The starting design is a 74-residue helical minibinder that rests its third and fourth helices against an mRNA interferase from Actinomycetota. Every structure and effect described here is computed, and none has been confirmed by experiment.

Target sequence: MSALRGEVWLIDFGDPIGREQAGRRPAVVISADALNESRAGVIIVVPTTTRYRGLPSHIELDPASSGLSEISYAKCEDVKSISEERQIARLGLIGQEPLFEIGRVLRLLFDI

Starting design: GKEEKEKKFKKALKKMLKALQDEGIDVDEEEFMSMDYEDLIEALAEIMKNNPDLPDYVLKMMMLVMMEADHFMQ

Predicted structure:
């Protein structure tokens, strides 16, 4: 089953390097549906954390709609491409506002 | 090293504060340059909250300064 943009999935990130999040963590799919449905075999995601840091690059996600057990934050600076094989389970869907905010932060981080 | 990174940070912070001043935001350079990292992040977050219409280049500068300040705290 292909992921859709804005969905929250439990992802197996494996062993971390540096400041990367470790192990199985929820992440927001931000890649276009066309890419996600393609034979490329990859999706682009923003991992989440429950640790509040107050950074503008960390977008708050409402637990009820996102399928998360507690308030979580999408760490936009930790955006990455992953193999679709790392997907474990679909958890939910973020709202339009946080998805727009993630996009805006990524645009600023990418200087586009 | 750490001293070089802190010098680069202080230069970026100074440039960002000038950009805020040019946009009419009342920030005192000496006050902000003397803040510890946690206070700086909190103050800049409040400015961003109260001024959502700042130009993208200013918002980017603020975000990068806040991220670097957070990095020094770790």
């Amino acid at each position: 089953m292909s992921a859709l943009r804005g969905e929250v999935w439990l992802i197996d990130f494996g062993d971390p390097i540096g400041r990367e999040q470790a192990g199985r963590r929820p992440a927001v799919v931000i890649s276009a549906d066309a890419l996600n449905e393609s034979r490329a075999g990859v999706i682009i995601v923003v991992p989440t954390t429950t640790r509040y840091r107050g950074l503008p690059s960390h977008i708050e996600l409402d637990p009820a709609s996102s399928g998360l057990s507690e308030i979580s934050y999408a760490k936009c600076e930790d955006v990455k491409s992953i193999s679709e094989e790392r997907q474990i389970a679909r958890l939910g869907l973020i709202g339009q506002e946080p998805l727009f905010e993630i996009g805006r932060v990524l645009r600023l981080l990418f200087d586009i | 090293g750490k001293e070089e990174k802190e010098k680069k940070f202080k230069k970026a912070l100074k440039k960002m504060l000038k950009a805020l001043q040019d946009e009419g935001i009342d920030v005192d350079e000496e006050e902000f340059m003397s803040m510890d990292y946690e206070d700086l992040i909190e103050a800049l977050a409040e400015i961003m909250k109260n001024n959502p219409d700042l130009p993208d280049y200013v918002l980017k500068m603020m975000m990068l300064v806040m991220m670097e300040a957070d990095h020094f705290m770790q």

From helix 3, the binder's I41 and M48 touch the target's loop residues L55 and P56, respectively. On helix 4, M63 reaches both that loop and the target's helical V105, L108 and L109. The binder's K60 and D70 form salt bridges with the target's D111 and R53. Edited positions always belong to the binder.

## Step 1: Two methionines

What follows from M to L at position 48 and M to I at position 63?

Prediction: The effect is positive, and this becomes the running best. L48 still touches the target's P56. I63 keeps P56 but gives up the target's S57, V105, L108 and L109, while the binder's L59 gains contact with L108. Less flexible side chains may suit this surface, though neither edit can be credited alone.

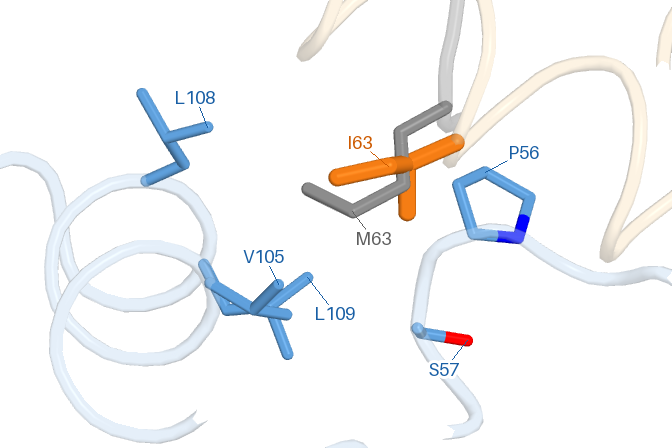
M to I at position 63, with the old side chain gray, the new one orange, and target residues P56, S57, V105, L108 and L109 blue. Only one of the repeated predictions is pictured each time, with dashes for its possible hydrogen bonds; only those that persist from model to model count as bonds in the text.

## Step 2: Position 67

What does M to K at position 67 do?

Prediction: It ranks far lower than the running best. M67 lies against the target's E77, and with lysine the binder cannot be placed reliably. Despite the nearby acid, partly burying a charge may cost more than pairing would repay.

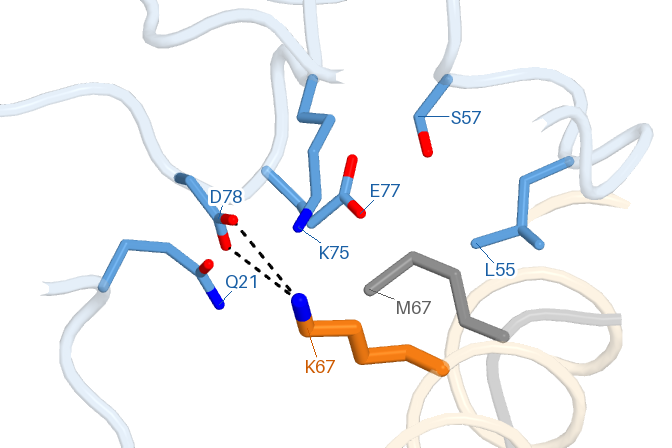
M to K at position 67, with target residues including L55, K75, E77 and D78.

## Step 3: Two aspartates

How do D to Y at position 56 and D to I at position 70 fare?

Prediction: The pair is predicted to weaken binding greatly. D56 and D70 form salt bridges with the target's R104 and R53, respectively, and the variant has no dependable placement. Losing both charges is a plausible cause, but the edits need not contribute equally.

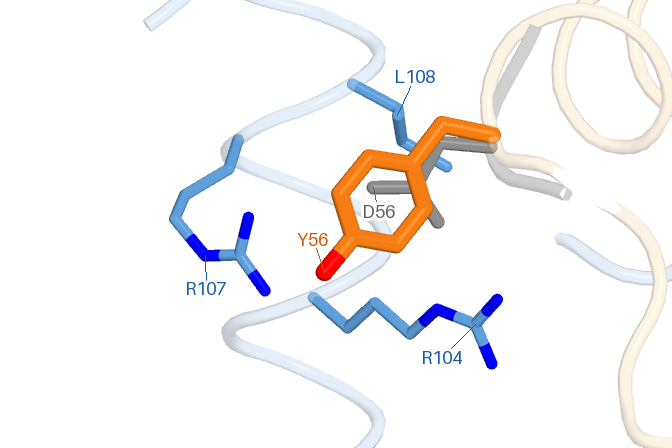
D to Y at position 56, laid onto the earlier design's pose, with target R104, R107 and L108.

## Step 4: Position 56

What about D to W at position 56 alone?

Prediction: The effect is strongly negative. Aspartate pairs with the target's R104 and touches L108, whereas tryptophan leaves the binding arrangement uncertain. Lost charge, added bulk or both could be responsible.

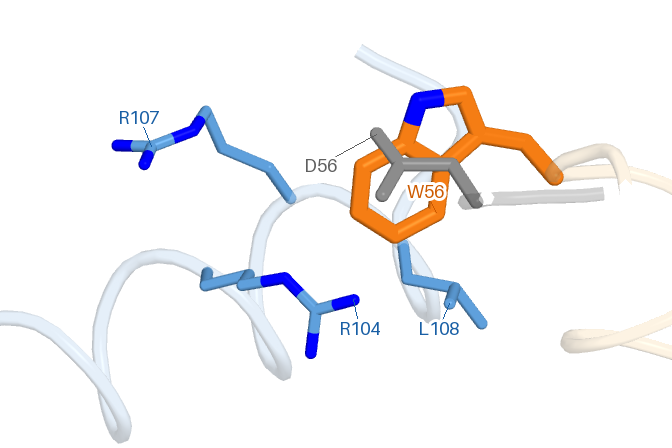
D to W at position 56, with target R104, R107 and L108.

## Step 5: Positions 60 and 70

Where do K to R at position 60 and D to H at position 70 lead?

Prediction: The variant ranks much lower. The old residues form salt bridges with the target's D111 and R53, and the new ones cannot be located with confidence. Arginine keeps the charge but changes its geometry, while histidine gives up the negative charge. Either might matter.

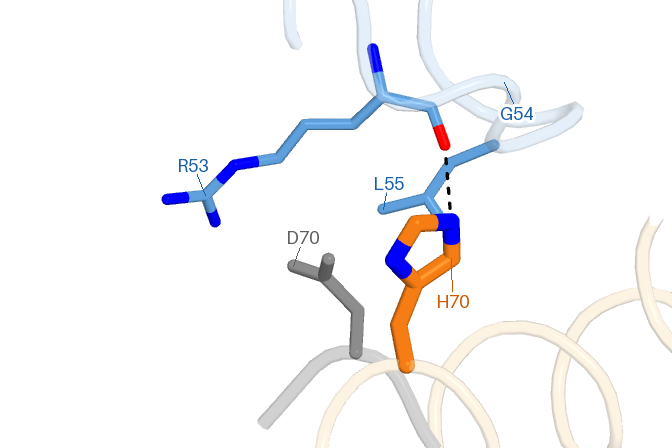
D to H at position 70, with target R53, G54 and L55.

## Step 6: Positions 59 and 70

What comes of L to A at position 59 with D to E at position 70?

Prediction: These edits are predicted to impair binding severely. L59 leans on the target's R104 and L108, and D70 pairs with R53. No trustworthy arrangement emerges afterward. Alanine may leave a hydrophobic gap, or the longer glutamate may misplace its charge.

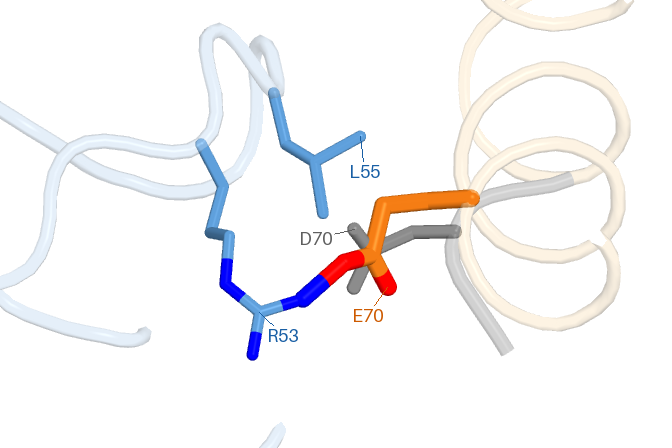
D to E at position 70, with target R53 and L55.

## Step 7: The C-terminal end

How does the design respond to H to D at position 71 and Q to W at position 74?

Prediction: It ranks lower. The hydrogen bond from position 71 to the target's R19 becomes a salt bridge. W74 also rests on R19, whereas Q74 only grazes the target's R53. These seemingly favorable contacts do not explain the result.

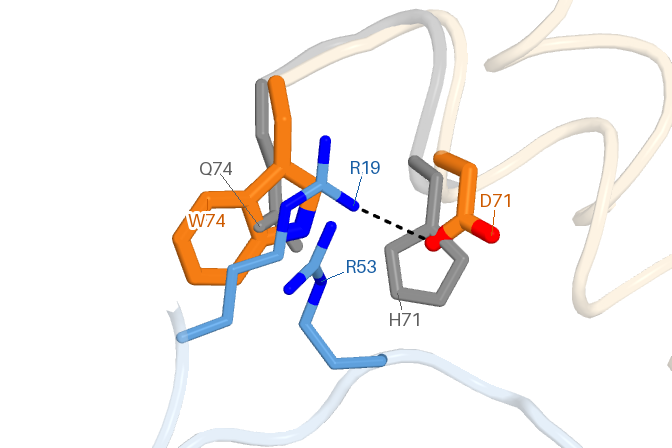
H to D at position 71 and Q to W at position 74, with target R19 and R53.

## Step 8: Serine at position 56

What is the effect of D to S at position 56?

Prediction: Serine is predicted to weaken binding. The salt bridge to the target's R104 disappears, and contact with L108 becomes marginal. Since small serine and large tryptophan both fall short, the charge probably matters, with bulk perhaps adding to tryptophan's greater penalty.

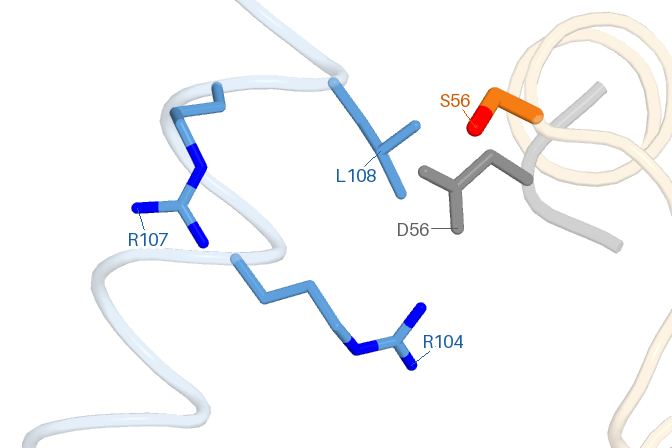
D to S at position 56, with target R104, R107 and L108.

## Step 9: Positions 48 and 60

What happens with L to E at position 48 and K to G at position 60?

Prediction: The effect is negative and large. L48 covers the target's P56 and K60 pairs with its D111, but the variant's placement is unresolved. Glutamate brings charge to a nonpolar contact, while glycine removes a charged side chain and may loosen helix 4.

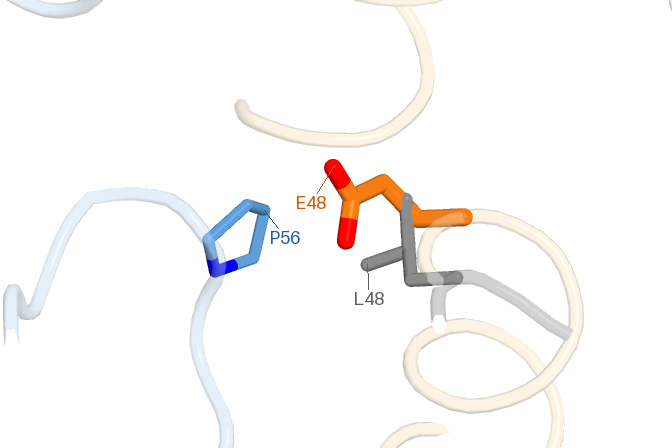
L to E at position 48, with target P56.

## Step 10: Positions 48 and 73

And if L to E at position 48 comes with M to F at position 73?

Prediction: This pair ranks far lower. Position 48 leaves the target's P56, and position 73 loses its faint touch on R53. The binder's D56 and L59 also let go of the target's R104 and L108, respectively, although its Y37 gains R53 and its I63 gains L108. Glutamate, shared with step 9, is the likelier cause, but neither step isolates it.

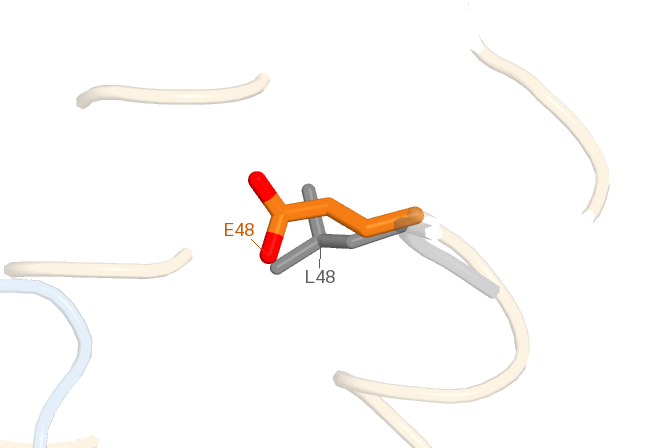
L to E at position 48, with the old binder laid onto the new pose.

## Step 11: A binder loop

What does L to I at position 54 bring?

Prediction: It is predicted to improve binding and joins the running best. L54 only brushes the target's R104, whereas I54 makes a backbone hydrogen bond to it. The branching of isoleucine close to the backbone may favor a suitable loop shape.

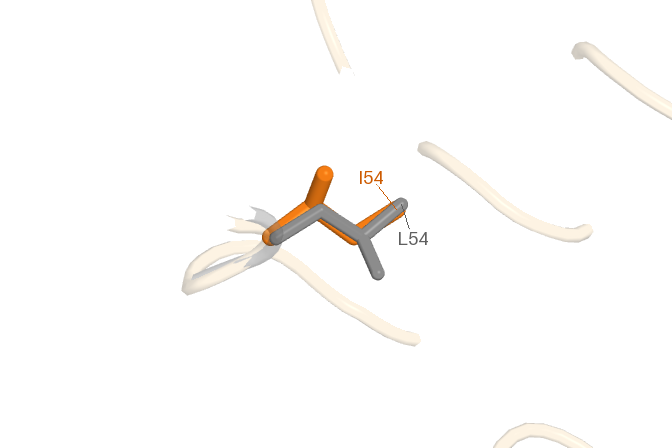
L to I at position 54 in close-up.

## Step 12: Isoleucine at position 48

How does L to I at position 48 compare?

Prediction: It ranks lower, so leucine stays. Both residues touch the target's P56, but the binder's I54 loses its bond to R104, and I63 loses a contact it now makes with the target's V105. The altered branching may shift how the binder sits.

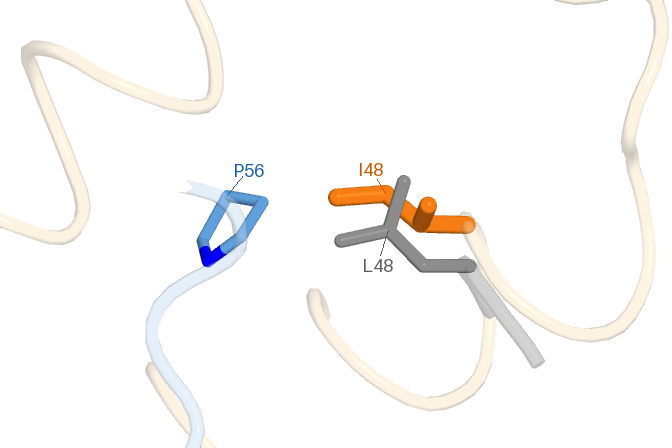
L to I at position 48, with target P56.

## Step 13: Positions 64 and 66

What results from L to F at position 64 and M to S at position 66?

Prediction: Together they are predicted to strengthen binding, and both carry forward. Unlike L64, which has no lasting target contact, F64 reaches the target's L109. S66 retains the contact with P56. On helix 3, the binder's I41 gains the target's G54, and E42 rests against and hydrogen bonds to the target's Y52. The ring may extend hydrophobic coverage while serine lets the target loop approach, but their shares are unknown.

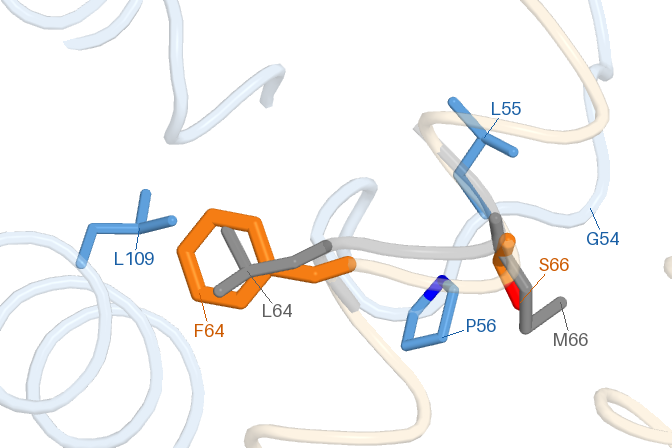
L to F at position 64 and M to S at position 66, with target G54, L55, P56 and L109.

## Step 14: Position 70

What does D to Y at position 70 do?

Prediction: The effect is about neutral, and the running best keeps aspartate. Tyrosine trades the salt bridge for packing against the target's R53 and still touches L55. The ring may make up for the lost pairing, so charge here appears dispensable in this design.

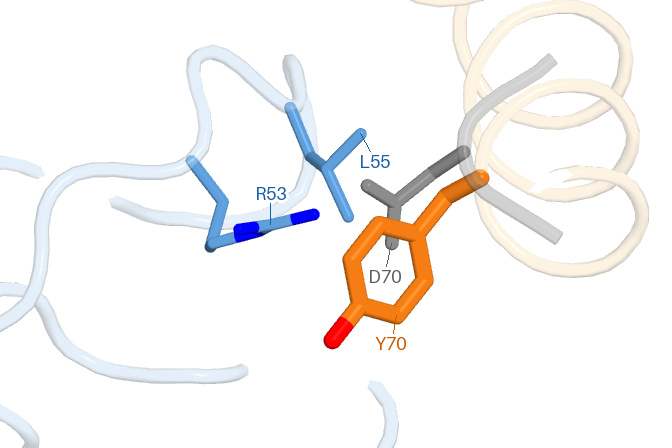
D to Y at position 70, with target R53 and L55.

## Step 15: Position 42

How does E to Q at position 42 fare?

Prediction: It ranks about level and is not kept. Glutamine preserves the contacts with the target's Y52 and adds a hydrogen bond to the backbone of R53, without evident benefit. Hydrogen bonding to Y52 seems not to require a charge.

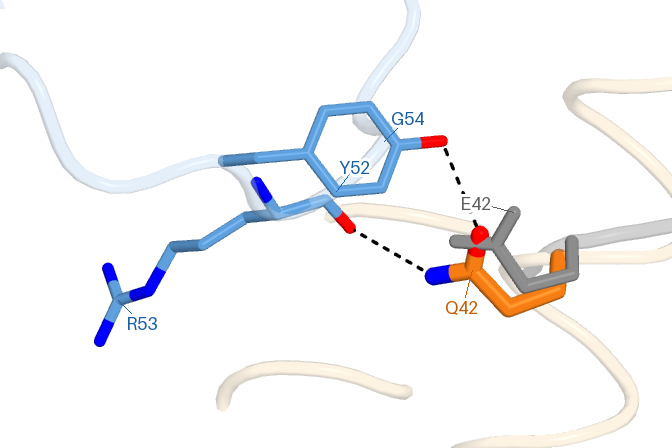
E to Q at position 42, with target Y52, R53 and G54.

## Step 16: Positions 67 and 72

What follows from M to L at position 67 and F to L at position 72?

Prediction: Binding is predicted to be essentially unchanged, and neither edit is retained. Like methionine, L67 lies against the target's E77. Position 72 has no stable target contact either way, and the binder's Q74 gains a hydrogen bond to the target's R19. Taken with step 2, this suggests that position 67 suits a nonpolar side chain.

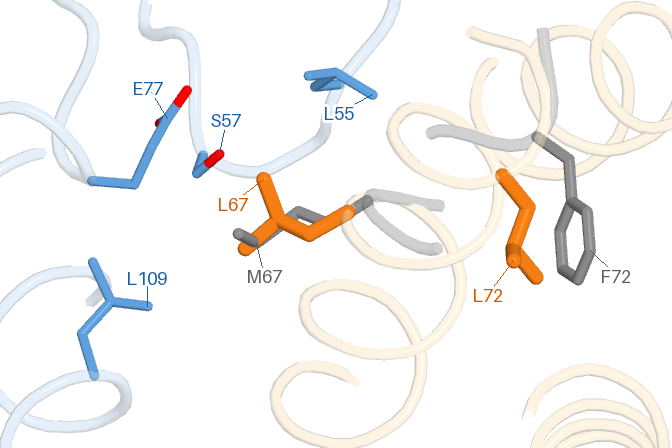
M to L at position 67 and F to L at position 72, with target L55, S57, E77 and L109.

## What the predictions favor

The overall best is the design from step 13, which ranks far higher than the start. It carries the new residues L48, I54, I63, F64 and S66, and its predicted interface is confident.

Final design: GKEEKEKKFKKALKKMLKALQDEGIDVDEEEFMSMDYEDLIEALAEILKNNPDIPDYVLKMMIFVSMEADHFMQ

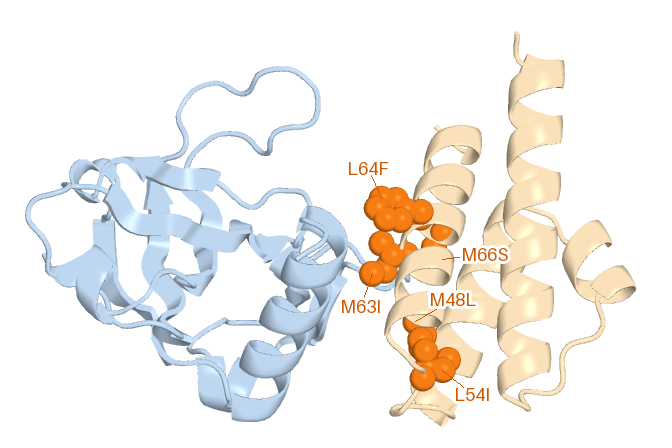
The whole final complex, with the target pale blue, the binder pale orange, and side chains that differ from the start as orange spheres.

The predictions favor a hydrophobic center spanning the target's loop and helix. The binder's I41 and L48 cover the target's G54 to P56, I63 links P56 with V105 and L108, and L59 and F64 meet L108 and L109. Small S66 fits alongside F64, and methionine or leucine serves at position 67.

Around that center, the best-supported polar choice is aspartate at position 56, facing the target's R104, which also bonds to the backbone of I54. The binder's K60 pairs with the target's D111, though its contribution is never isolated. Position 70 accepts aspartate or tyrosine against the target's R53, and position 42 accepts glutamate or glutamine against Y52.

The predictions disfavor serine or tryptophan at position 56, lysine at 67, and isoleucine or, probably, glutamate at 48. Shortening L59 or K60 is also suspect, on the evidence of paired edits only. Extra contacts with the target's R19 come with no predicted gain.